Researcher: The target is adenylyl-sulfate kinase from Flavobacteriaceae: MEPNIFPYKFNITQSDRNLLNKHNSLLVWFTGLSGSGKSTVADALEQKLYSEKIRTFILDGDNMRGRLCKGLDFSEEDRAENIRRVAETANLLLKSGAVVLASFVSPYKKDREYVEKTIKPNIFVEVYMNIGLDICKKRDKKGLYKLAESGELKNLTGVNAPYEAPENADVEITESDSVDGAVEKIYLEIKDKLYQF

The starting binder is an antibody Fv: VH: EVQLVESGGGLVQPGGSLRLSCAASGFTFSEGFIDWVRQAPGKGLEWVADVFLEEGITIYNQRFKGRFTLSVDRSKNTLYLQMNSLRAEDTAVYYCARENISTGGAEYWGQGTLVTVSS VL: DIQMTQSPSSLSASVGDRVTITCKASQDIDDSLAWYQQKPGKAPKLLIYSADSLQTGVPSRFSGSGSGTDFTLTISSLQPEDFATYYCQQDFNGQTTFGQGTKVEIK

Predicted starting complex, target first:
Amino acid sequence: MEPNIFPYKFNITQSDRNLLNKHNSLLVWFTGLSGSGKSTVADALEQKLYSEKIRTFILDGDNMRGRLCKGLDFSEEDRAENIRRVAETANLLLKSGAVVLASFVSPYKKDREYVEKTIKPNIFVEVYMNIGLDICKKRDKKGLYKLAESGELKNLTGVNAPYEAPENADVEITESDSVDGAVEKIYLEIKDKLYQF
Amino acid sequence: EVQLVESGGGLVQPGGSLRLSCAASGFTFSEGFIDWVRQAPGKGLEWVADVFLEEGITIYNQRFKGRFTLSVDRSKNTLYLQMNSLRAEDTAVYYCARENISTGGAEYWGQGTLVTVSS
Amino acid sequence: DIQMTQSPSSLSASVGDRVTITCKASQDIDDSLAWYQQKPGKAPKLLIYSADSLQTGVPSRFSGSGSGTDFTLTISSLQPEDFATYYCQQDFNGQTTFGQGTKVEIK
Repeated sequence: MEPNIFPYKFNITQSDRNLLNKHNSLLVWFTGLSGSGKSTVADALEQKLYSEKIRTFILDGDNMRGRLCKGLDFSEEDRAENIRRVAETANLLLKSGAVVLASFVSPYKKDREYVEKTIKPNIFVEVYMNIGLDICKKRDKKGLYKLAESGELKNLTGVNAPYEAPENADVEITESDSVDGAVEKIYLEIKDKLYQF
Repeated sequence: EVQLVESGGGLVQPGGSLRLSCAASGFTFSEGFIDWVRQAPGKGLEWVADVFLEEGITIYNQRFKGRFTLSVDRSKNTLYLQMNSLRAEDTAVYYCARENISTGGAEYWGQGTLVTVSS
Repeated sequence: DIQMTQSPSSLSASVGDRVTITCKASQDIDDSLAWYQQKPGKAPKLLIYSADSLQTGVPSRFSGSGSGTDFTLTISSLQPEDFATYYCQQDFNGQTTFGQGTKVEIK
């Protein structure tokens, strides 16, 4: 027989923290192929939000795979477990009042859907880095895409491992967008959400 | 700012082993494309291996016949080069370097660490 | 392996000279070529990527051209800080190789 959990209700709520911060919390999730510029755009967006005194935190492979997600490899099962842990971490940060920026390839639709469900009722803003496979191959200066196409390299996402593109992303970024243009697109999507109490 | 700091070089006898470290900062390590490149005294540059951390992909120069192995400690943002069965011709300065996968080329380099293999 | 052959192996030049270094690949590598500058005791510095794209912060007197097998690095007006060794590098097929280098010396 498993023990019962008896949660304590703490007095300071997420809403109280949002009022203190003078902004709401929300999750901006970047998904896209390797080399699509996810972290570059996330970092630039964080700098813009910082200049507006928005409290942010970036979740990425550095602070997840080296720490909480240590030991997870790049199999479908381990990618799903990685994303599960990222979702739970993001949810806690959102409750603390932070705006969370998450940068992960996140190739499976089911895993991105799990993130959205996990953080409810918080706002989930999906940013699709729609840098097409042909453009990523063009940027392939180390020949990885060529090795994957020849079959010499296995499990490169979008070539010989799946990438399930979002059907209804909140923001879509293409190769025609500069970094600053991408940041502006995302900011326009989120600015009212940040400041409407 | 991007910084790469190599360490672990030194004197080792033929047949010995040595582990080099490349400590990285100032960029998203998990999206990094990091190379090891060596240069023997008075000679040109030779690529050793690289890792594409976002996909967990490692590629080796086949010339070394499996004697060199990369490993990663993501909690320390550190890439390791394990060198086994060392030979006199492995004497070189070993650099780590970081590439931007979108533009190509190694735009950031460490200062190098010297490995001397001598009987 | 794709072999990269640089010419000349060394040259002597004066400040203000136009300098041309060539790099030949043993097979077609499209535009997957970079140029590096290296001064004694220092790490290499990226000058040109994708055969003809100037790296940020590199003076415009440096230029690259070519595709396929024949590539050229040009310094339009040599400056005192340009005396160094230059390397080409291909990364076409995941097995990166460098040219043997070209030393540019003061005349």

Where does it sit?

Modeller: On loops and helices rich in lysine and arginine, with several leucines. All structures and outcomes here are computed predictions about the interface, not measurements. H: and L: mark the antibody's heavy and light chains, unprefixed residues are the target's, and numbering is sequential along each chain.

Researcher: Does the H:p.Ile59Tyr mutant lose affinity?

Modeller: Yes, predicted affinity drops. In CDR-H2, H:Ile59 grazes Leu144 and Leu147. The mutant has no reliable pose, so crowding by tyrosine is only a guess.

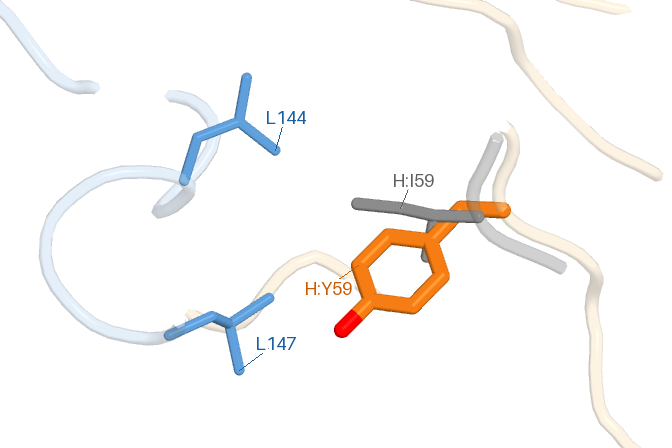
H:p.Ile59Tyr beside Leu144 and Leu147, with the old side chain gray, the new one orange and target residues blue. These views use one predicted model apiece and draw its polar contacts as dashes; only those that persist from model to model count as bonds in the text.

Researcher: Does H:p.Phe33Leu bind more tightly than the starting design?

Modeller: Yes, modelled binding is tighter, and it becomes the current lead. This CDR-H1 position keeps its packing against Lys142 but releases Leu144. Elsewhere, H:Glu54 gains a hydrogen bond to Ser34, H:Ile57 reaches Leu156 and H:Arg74 meets Phe74, while H:Glu31 loses Ser39 and H:Glu55 stops packing against Ser34. Leucine may let the loops resettle.

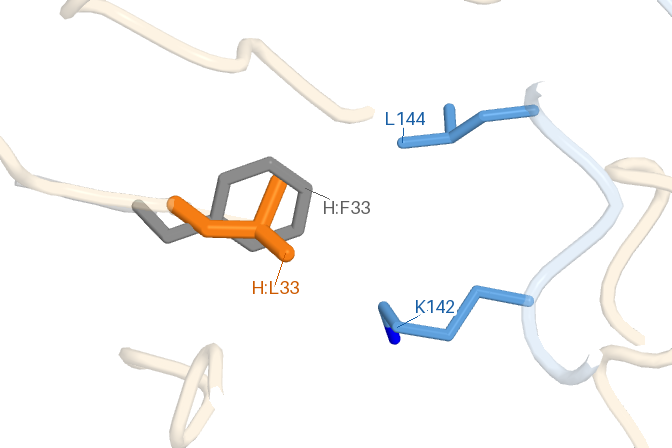
H:p.Phe33Leu beside Lys142 and Leu144.

Researcher: Which binds more strongly, H:p.Phe29Tyr + H:p.Glu99Ala or the current lead?

Modeller: The lead, by a wide predicted margin. The backbone of H:Phe29 in CDR-H1 hydrogen-bonds to Asp62, and H:Glu99 in CDR-H3 salt-bridges Lys142. Alanine removes that charge, but the mutant's placement is uncertain and neither substitution is isolated.

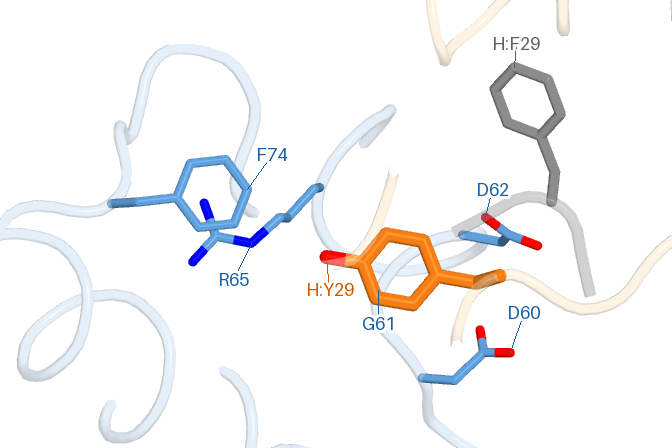
H:p.Phe29Tyr near Gly61, Asp62 and Arg65.

Researcher: Is L:p.Asp91Ser + L:p.Phe92Tyr a stronger binder?

Modeller: No, it is expected to bind about as well, so the lead stays. These CDR-L3 positions still rest against Lys142 and Lys146, respectively. Serine adds a hydrogen bond to the Lys141 backbone, while L:Tyr92 loses a backbone bond to Gly143, perhaps an even trade.

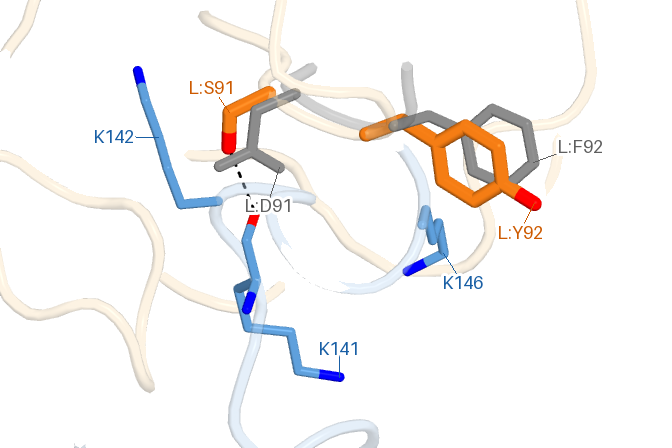
L:p.Asp91Ser + L:p.Phe92Tyr with Lys141, Lys142 and Lys146.

Researcher: Is H:p.Leu33Ile affinity-enhancing, affinity-reducing or neutral?

Modeller: Strongly affinity-reducing, as computed. Leucine lies against Lys142, whereas its isomer yields no dependable pose. Shape seems to matter here, possibly because isoleucine branches next to the backbone.

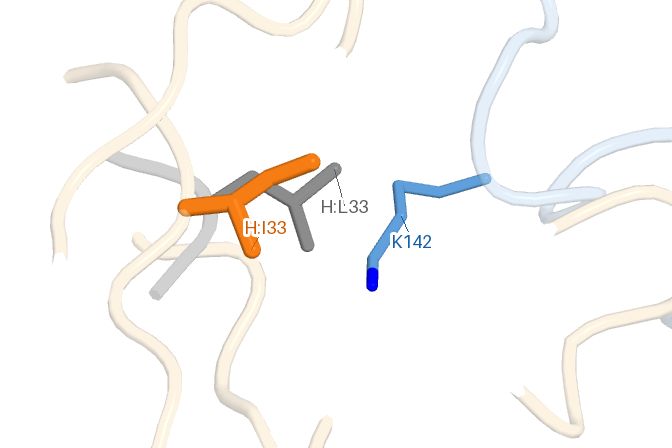
H:p.Leu33Ile beside Lys142.

Researcher: Is binding impaired by H:p.Leu33Pro + H:p.Glu55Asp?

Modeller: Yes, severely in the prediction. In the lead, H:Leu33 touches Lys142, while H:Glu55 in CDR-H2 salt-bridges Arg79, hydrogen-bonds to Ser34 and Thr157, and lies against Leu156. The mutant's pose is unresolved. Proline might distort its loop, or aspartate might fall short.

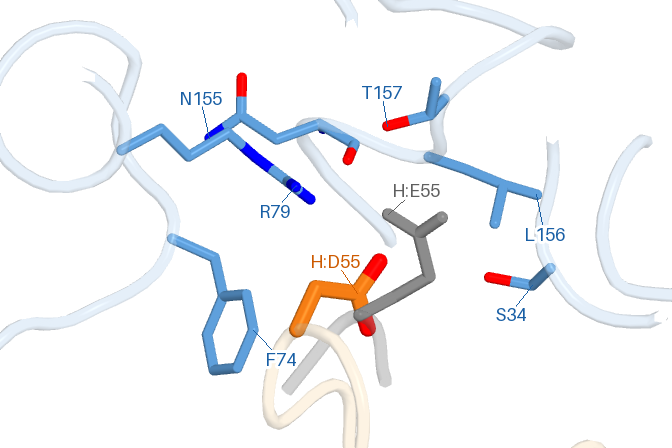
H:p.Glu55Asp, overlaid on the earlier design's pose, near Ser34, Arg79 and Thr157.

Researcher: Does H:p.Glu99Ala + L:p.Phe92Tyr lose affinity?

Modeller: No, predicted affinity is preserved, though the pair is not carried forward. Alanine gives up the Lys142 salt bridge, and tyrosine keeps Lys146 but loses the Gly143 backbone bond. That bridge looks dispensable, perhaps because H:Asp35 and H:Asp50 also pair with Lys142. This casts suspicion on the earlier H:p.Phe29Tyr.

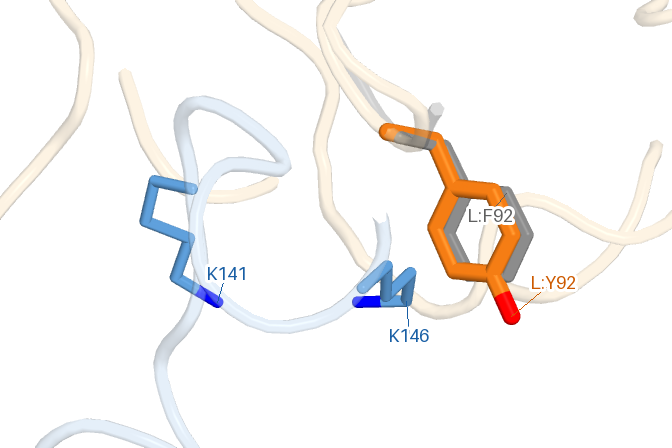
L:p.Phe92Tyr with Lys141 and Lys146.

Researcher: Does H:p.Glu55Ile bind more tightly than the current lead?

Modeller: No, computed binding is far weaker, with no trustworthy pose. Isoleucine could offer Leu156 a nonpolar surface, but it cannot replace glutamate's bonds to Arg79, Ser34 and Thr157, which probably explains the loss.

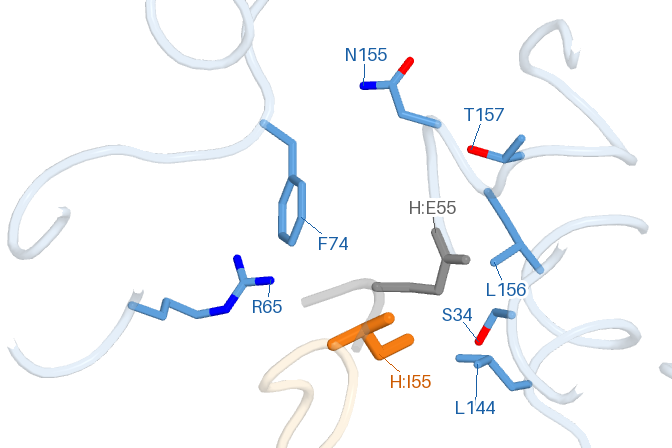
H:p.Glu55Ile near Ser34, Leu156 and Thr157.

Researcher: How does H:p.Ile57Thr rank against the current lead?

Modeller: The lead is predicted to bind much more strongly. H:Ile57 in CDR-H2 nestles against Leu153 and Leu156. The mutant cannot be placed reliably, but smaller, polar threonine plausibly suits that greasy patch poorly.

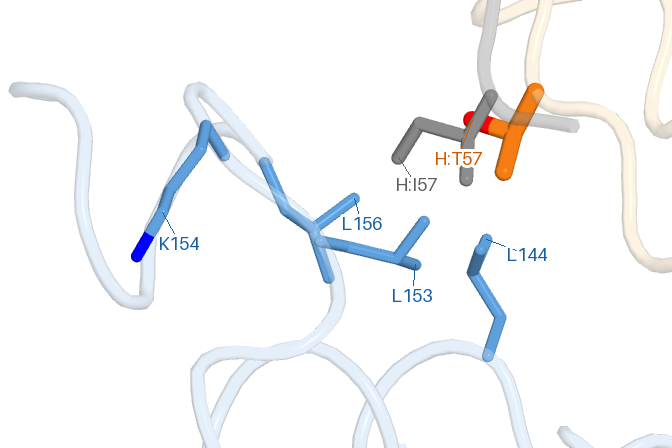
H:p.Ile57Thr near Leu144, Leu153 and Leu156.

Researcher: Is L:p.Ser32Gly a stronger binder?

Modeller: No, modelled binding is about equal, and the lead stands. This CDR-L1 serine only brushes Lys141 and glycine makes no lasting contact, so little seems at stake.

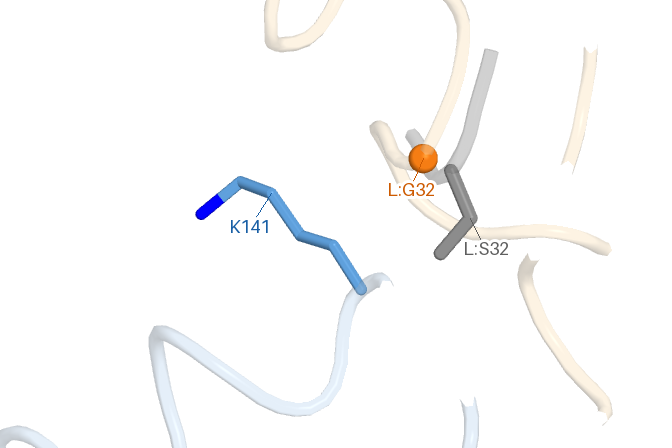
L:p.Ser32Gly beside Lys141.

Researcher: How would you categorise H:p.Phe27Leu?

Modeller: Sharply affinity-reducing in the prediction. H:Phe27 in CDR-H1 hardly reaches Asp62 and the mutant's pose is uncertain, so contacts don't explain this. The ring may support the loop from within.

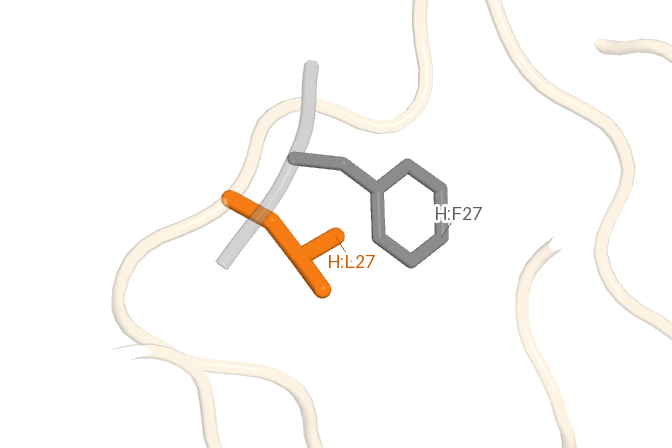
H:p.Phe27Leu, with no target residue close enough to draw.

Researcher: Is binding impaired by H:p.Phe29Tyr + H:p.Glu55Tyr?

Modeller: Yes, predicted binding suffers greatly, and no clear pose emerges. The lead bonds to Asp62 and Arg79 through these positions. Tyrosine cannot supply the charge that pairs with Arg79, although either substitution could be responsible.

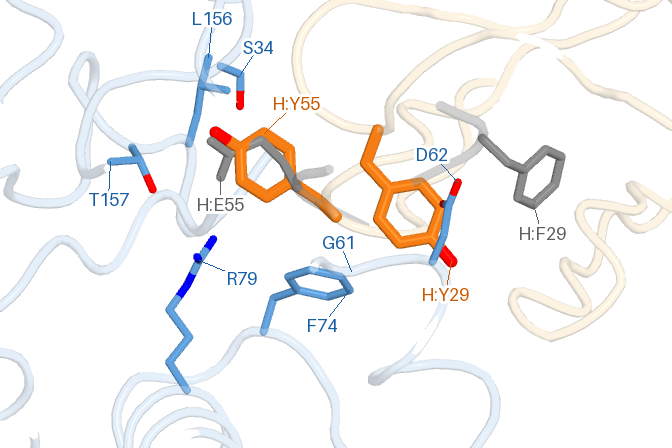
H:p.Phe29Tyr + H:p.Glu55Tyr, overlaid on the earlier design's pose, near Asp62, Arg79 and Thr157.

Researcher: Does H:p.Phe29Ser + H:p.Ile57Thr lose affinity?

Modeller: Yes, a large loss is predicted. The original residues contact Asp62 and the Leu153 and Leu156 patch, while the new contacts are uncertain. Threonine is already damaging alone, so this says little about serine.

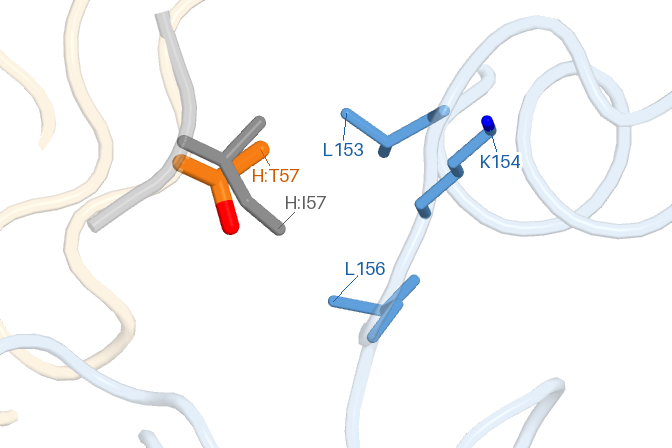
H:p.Ile57Thr with Leu153, Lys154 and Leu156.

Researcher: Does H:p.Phe52Gln + H:p.Leu53Trp bind more tightly than the current lead?

Modeller: No, modelled binding is much weaker. In CDR-H2, H:Phe52 leans on Ser34 and H:Leu53 skims Phe74. The mutant has no settled pose, and the lost phenyl ring, tryptophan's bulk or both could be the cause.

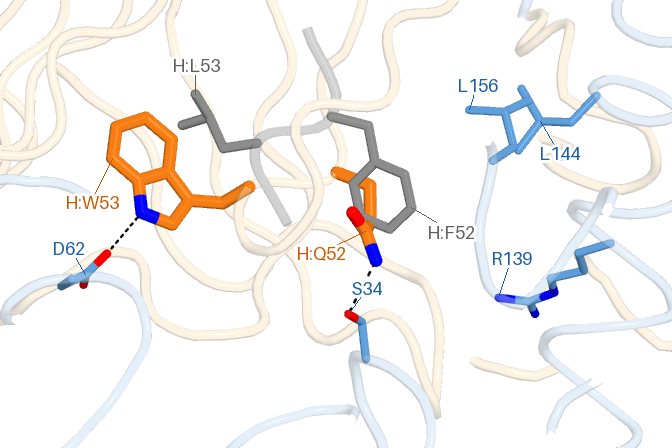
H:p.Phe52Gln + H:p.Leu53Trp near Ser34, Asp62 and Leu144.

Researcher: Which is stronger, L:p.Gly94Leu or the current lead?

Modeller: The lead has the higher predicted affinity. L:Gly94 in CDR-L3 hydrogen-bonds to Lys142, backbone to backbone. Leucine instead packs against Lys142 and Leu147, and the backbone bond from L:Phe92 to Gly143 disappears too. Glycine may permit a loop shape worth more than the added packing.

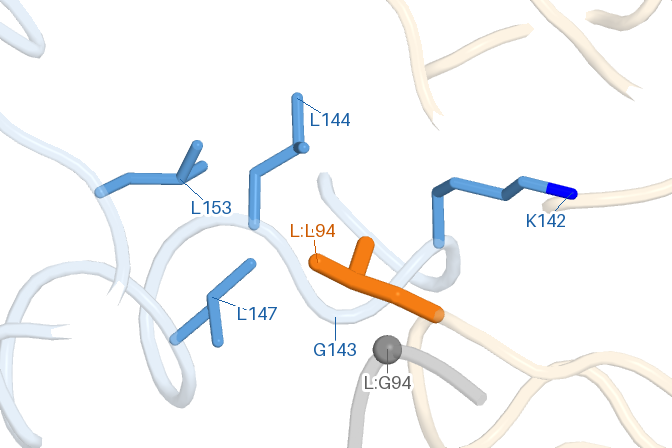
L:p.Gly94Leu with Lys142, Gly143 and Leu147.

Researcher: Is H:p.Phe27Arg + H:p.Leu53Thr a stronger binder?

Modeller: No, it is expected to be far weaker, and its placement is doubtful. The lead's faint contacts here, with Asp62 and Phe74, don't account for that. Losing the H:Phe27 ring may matter again, but the two effects cannot be separated.

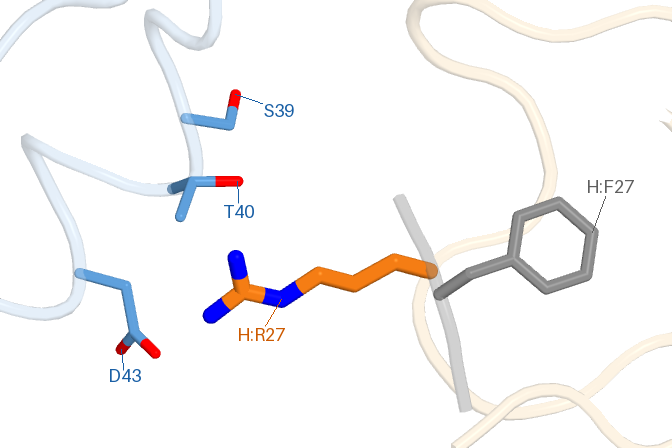
H:p.Phe27Arg, overlaid on the earlier design's pose, near Ser39, Thr40 and Asp43.

Researcher: Is H:p.Ile101Met + L:p.Asp91Ser affinity-enhancing, affinity-reducing or neutral?

Modeller: Strongly affinity-enhancing in the prediction, and it becomes the current lead. In CDR-H3, isoleucine touches Gly35, whereas methionine packs against Ser34, Asp140 and Tyr145 and makes backbone-to-backbone hydrogen bonds with Lys141 and Lys142. L:Ser91 keeps the Lys142 packing and adds a bond to the Lys141 backbone. H:Phe29 and H:Ser30 lose their backbone bonds to Asp62, the former now packing against Gly61 and Asp62, the latter bonding to Ser39. Methionine's flexible reach is a plausible cause, since the serine also appears in a neutral pair, but neither substitution is tested alone.

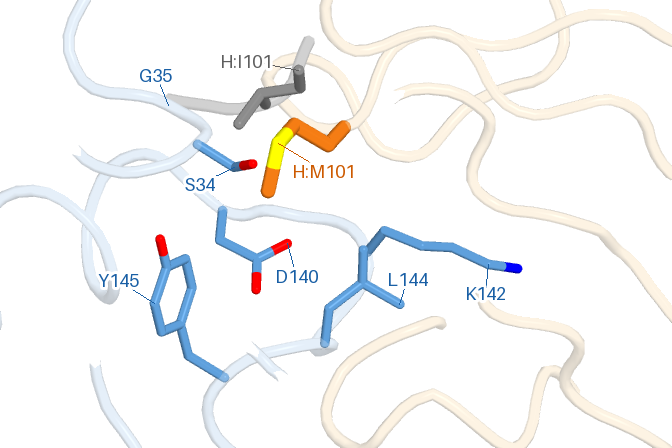
H:p.Ile101Met among Ser34, Asp140, Lys142 and Tyr145.

Researcher: Which design is best overall?

Modeller: The one carrying H:p.Phe33Leu + H:p.Ile101Met + L:p.Asp91Ser, which has a confidently modelled interface and far better predicted binding than the start: VH: EVQLVESGGGLVQPGGSLRLSCAASGFTFSEGLIDWVRQAPGKGLEWVADVFLEEGITIYNQRFKGRFTLSVDRSKNTLYLQMNSLRAEDTAVYYCARENMSTGGAEYWGQGTLVTVSS VL: DIQMTQSPSSLSASVGDRVTITCKASQDIDDSLAWYQQKPGKAPKLLIYSADSLQTGVPSRFSGSGSGTDFTLTISSLQPEDFATYYCQQSFNGQTTFGQGTKVEIK

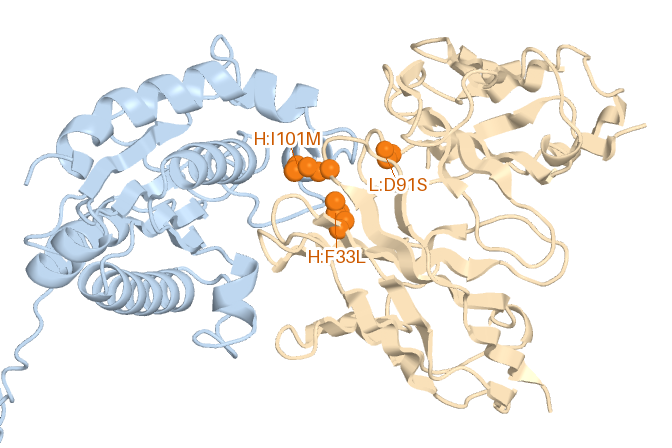
The final complex, with the target pale blue, the binder pale orange and side chains that differ from the start as orange spheres.

Researcher: What does this target want from a binder?

Modeller: The predictions favor acids facing its basic residues: H:Asp35 and H:Asp50 at Lys142, H:Glu54 at Lys38, H:Glu55 at Arg79 and L:Asp31 at Lys141. Of these, only H:Glu55 is probed by substitution. They also favor well-fitted nonpolar side chains, with H:Leu33 against Lys142 and H:Phe52, H:Ile57 and H:Ile59 on the target's leucines. H:Met101, L:Ser91 and L:Gly94 hold the backbone of Lys141 and Lys142.

H:Glu99, L:Ser32 and L:Phe92 appear tolerant of the changes tried. The predictions disfavor isoleucine at H:33 or H:55, threonine at H:57, added bulk at H:59 or L:94, and replacing H:Phe27, however little it touches the target.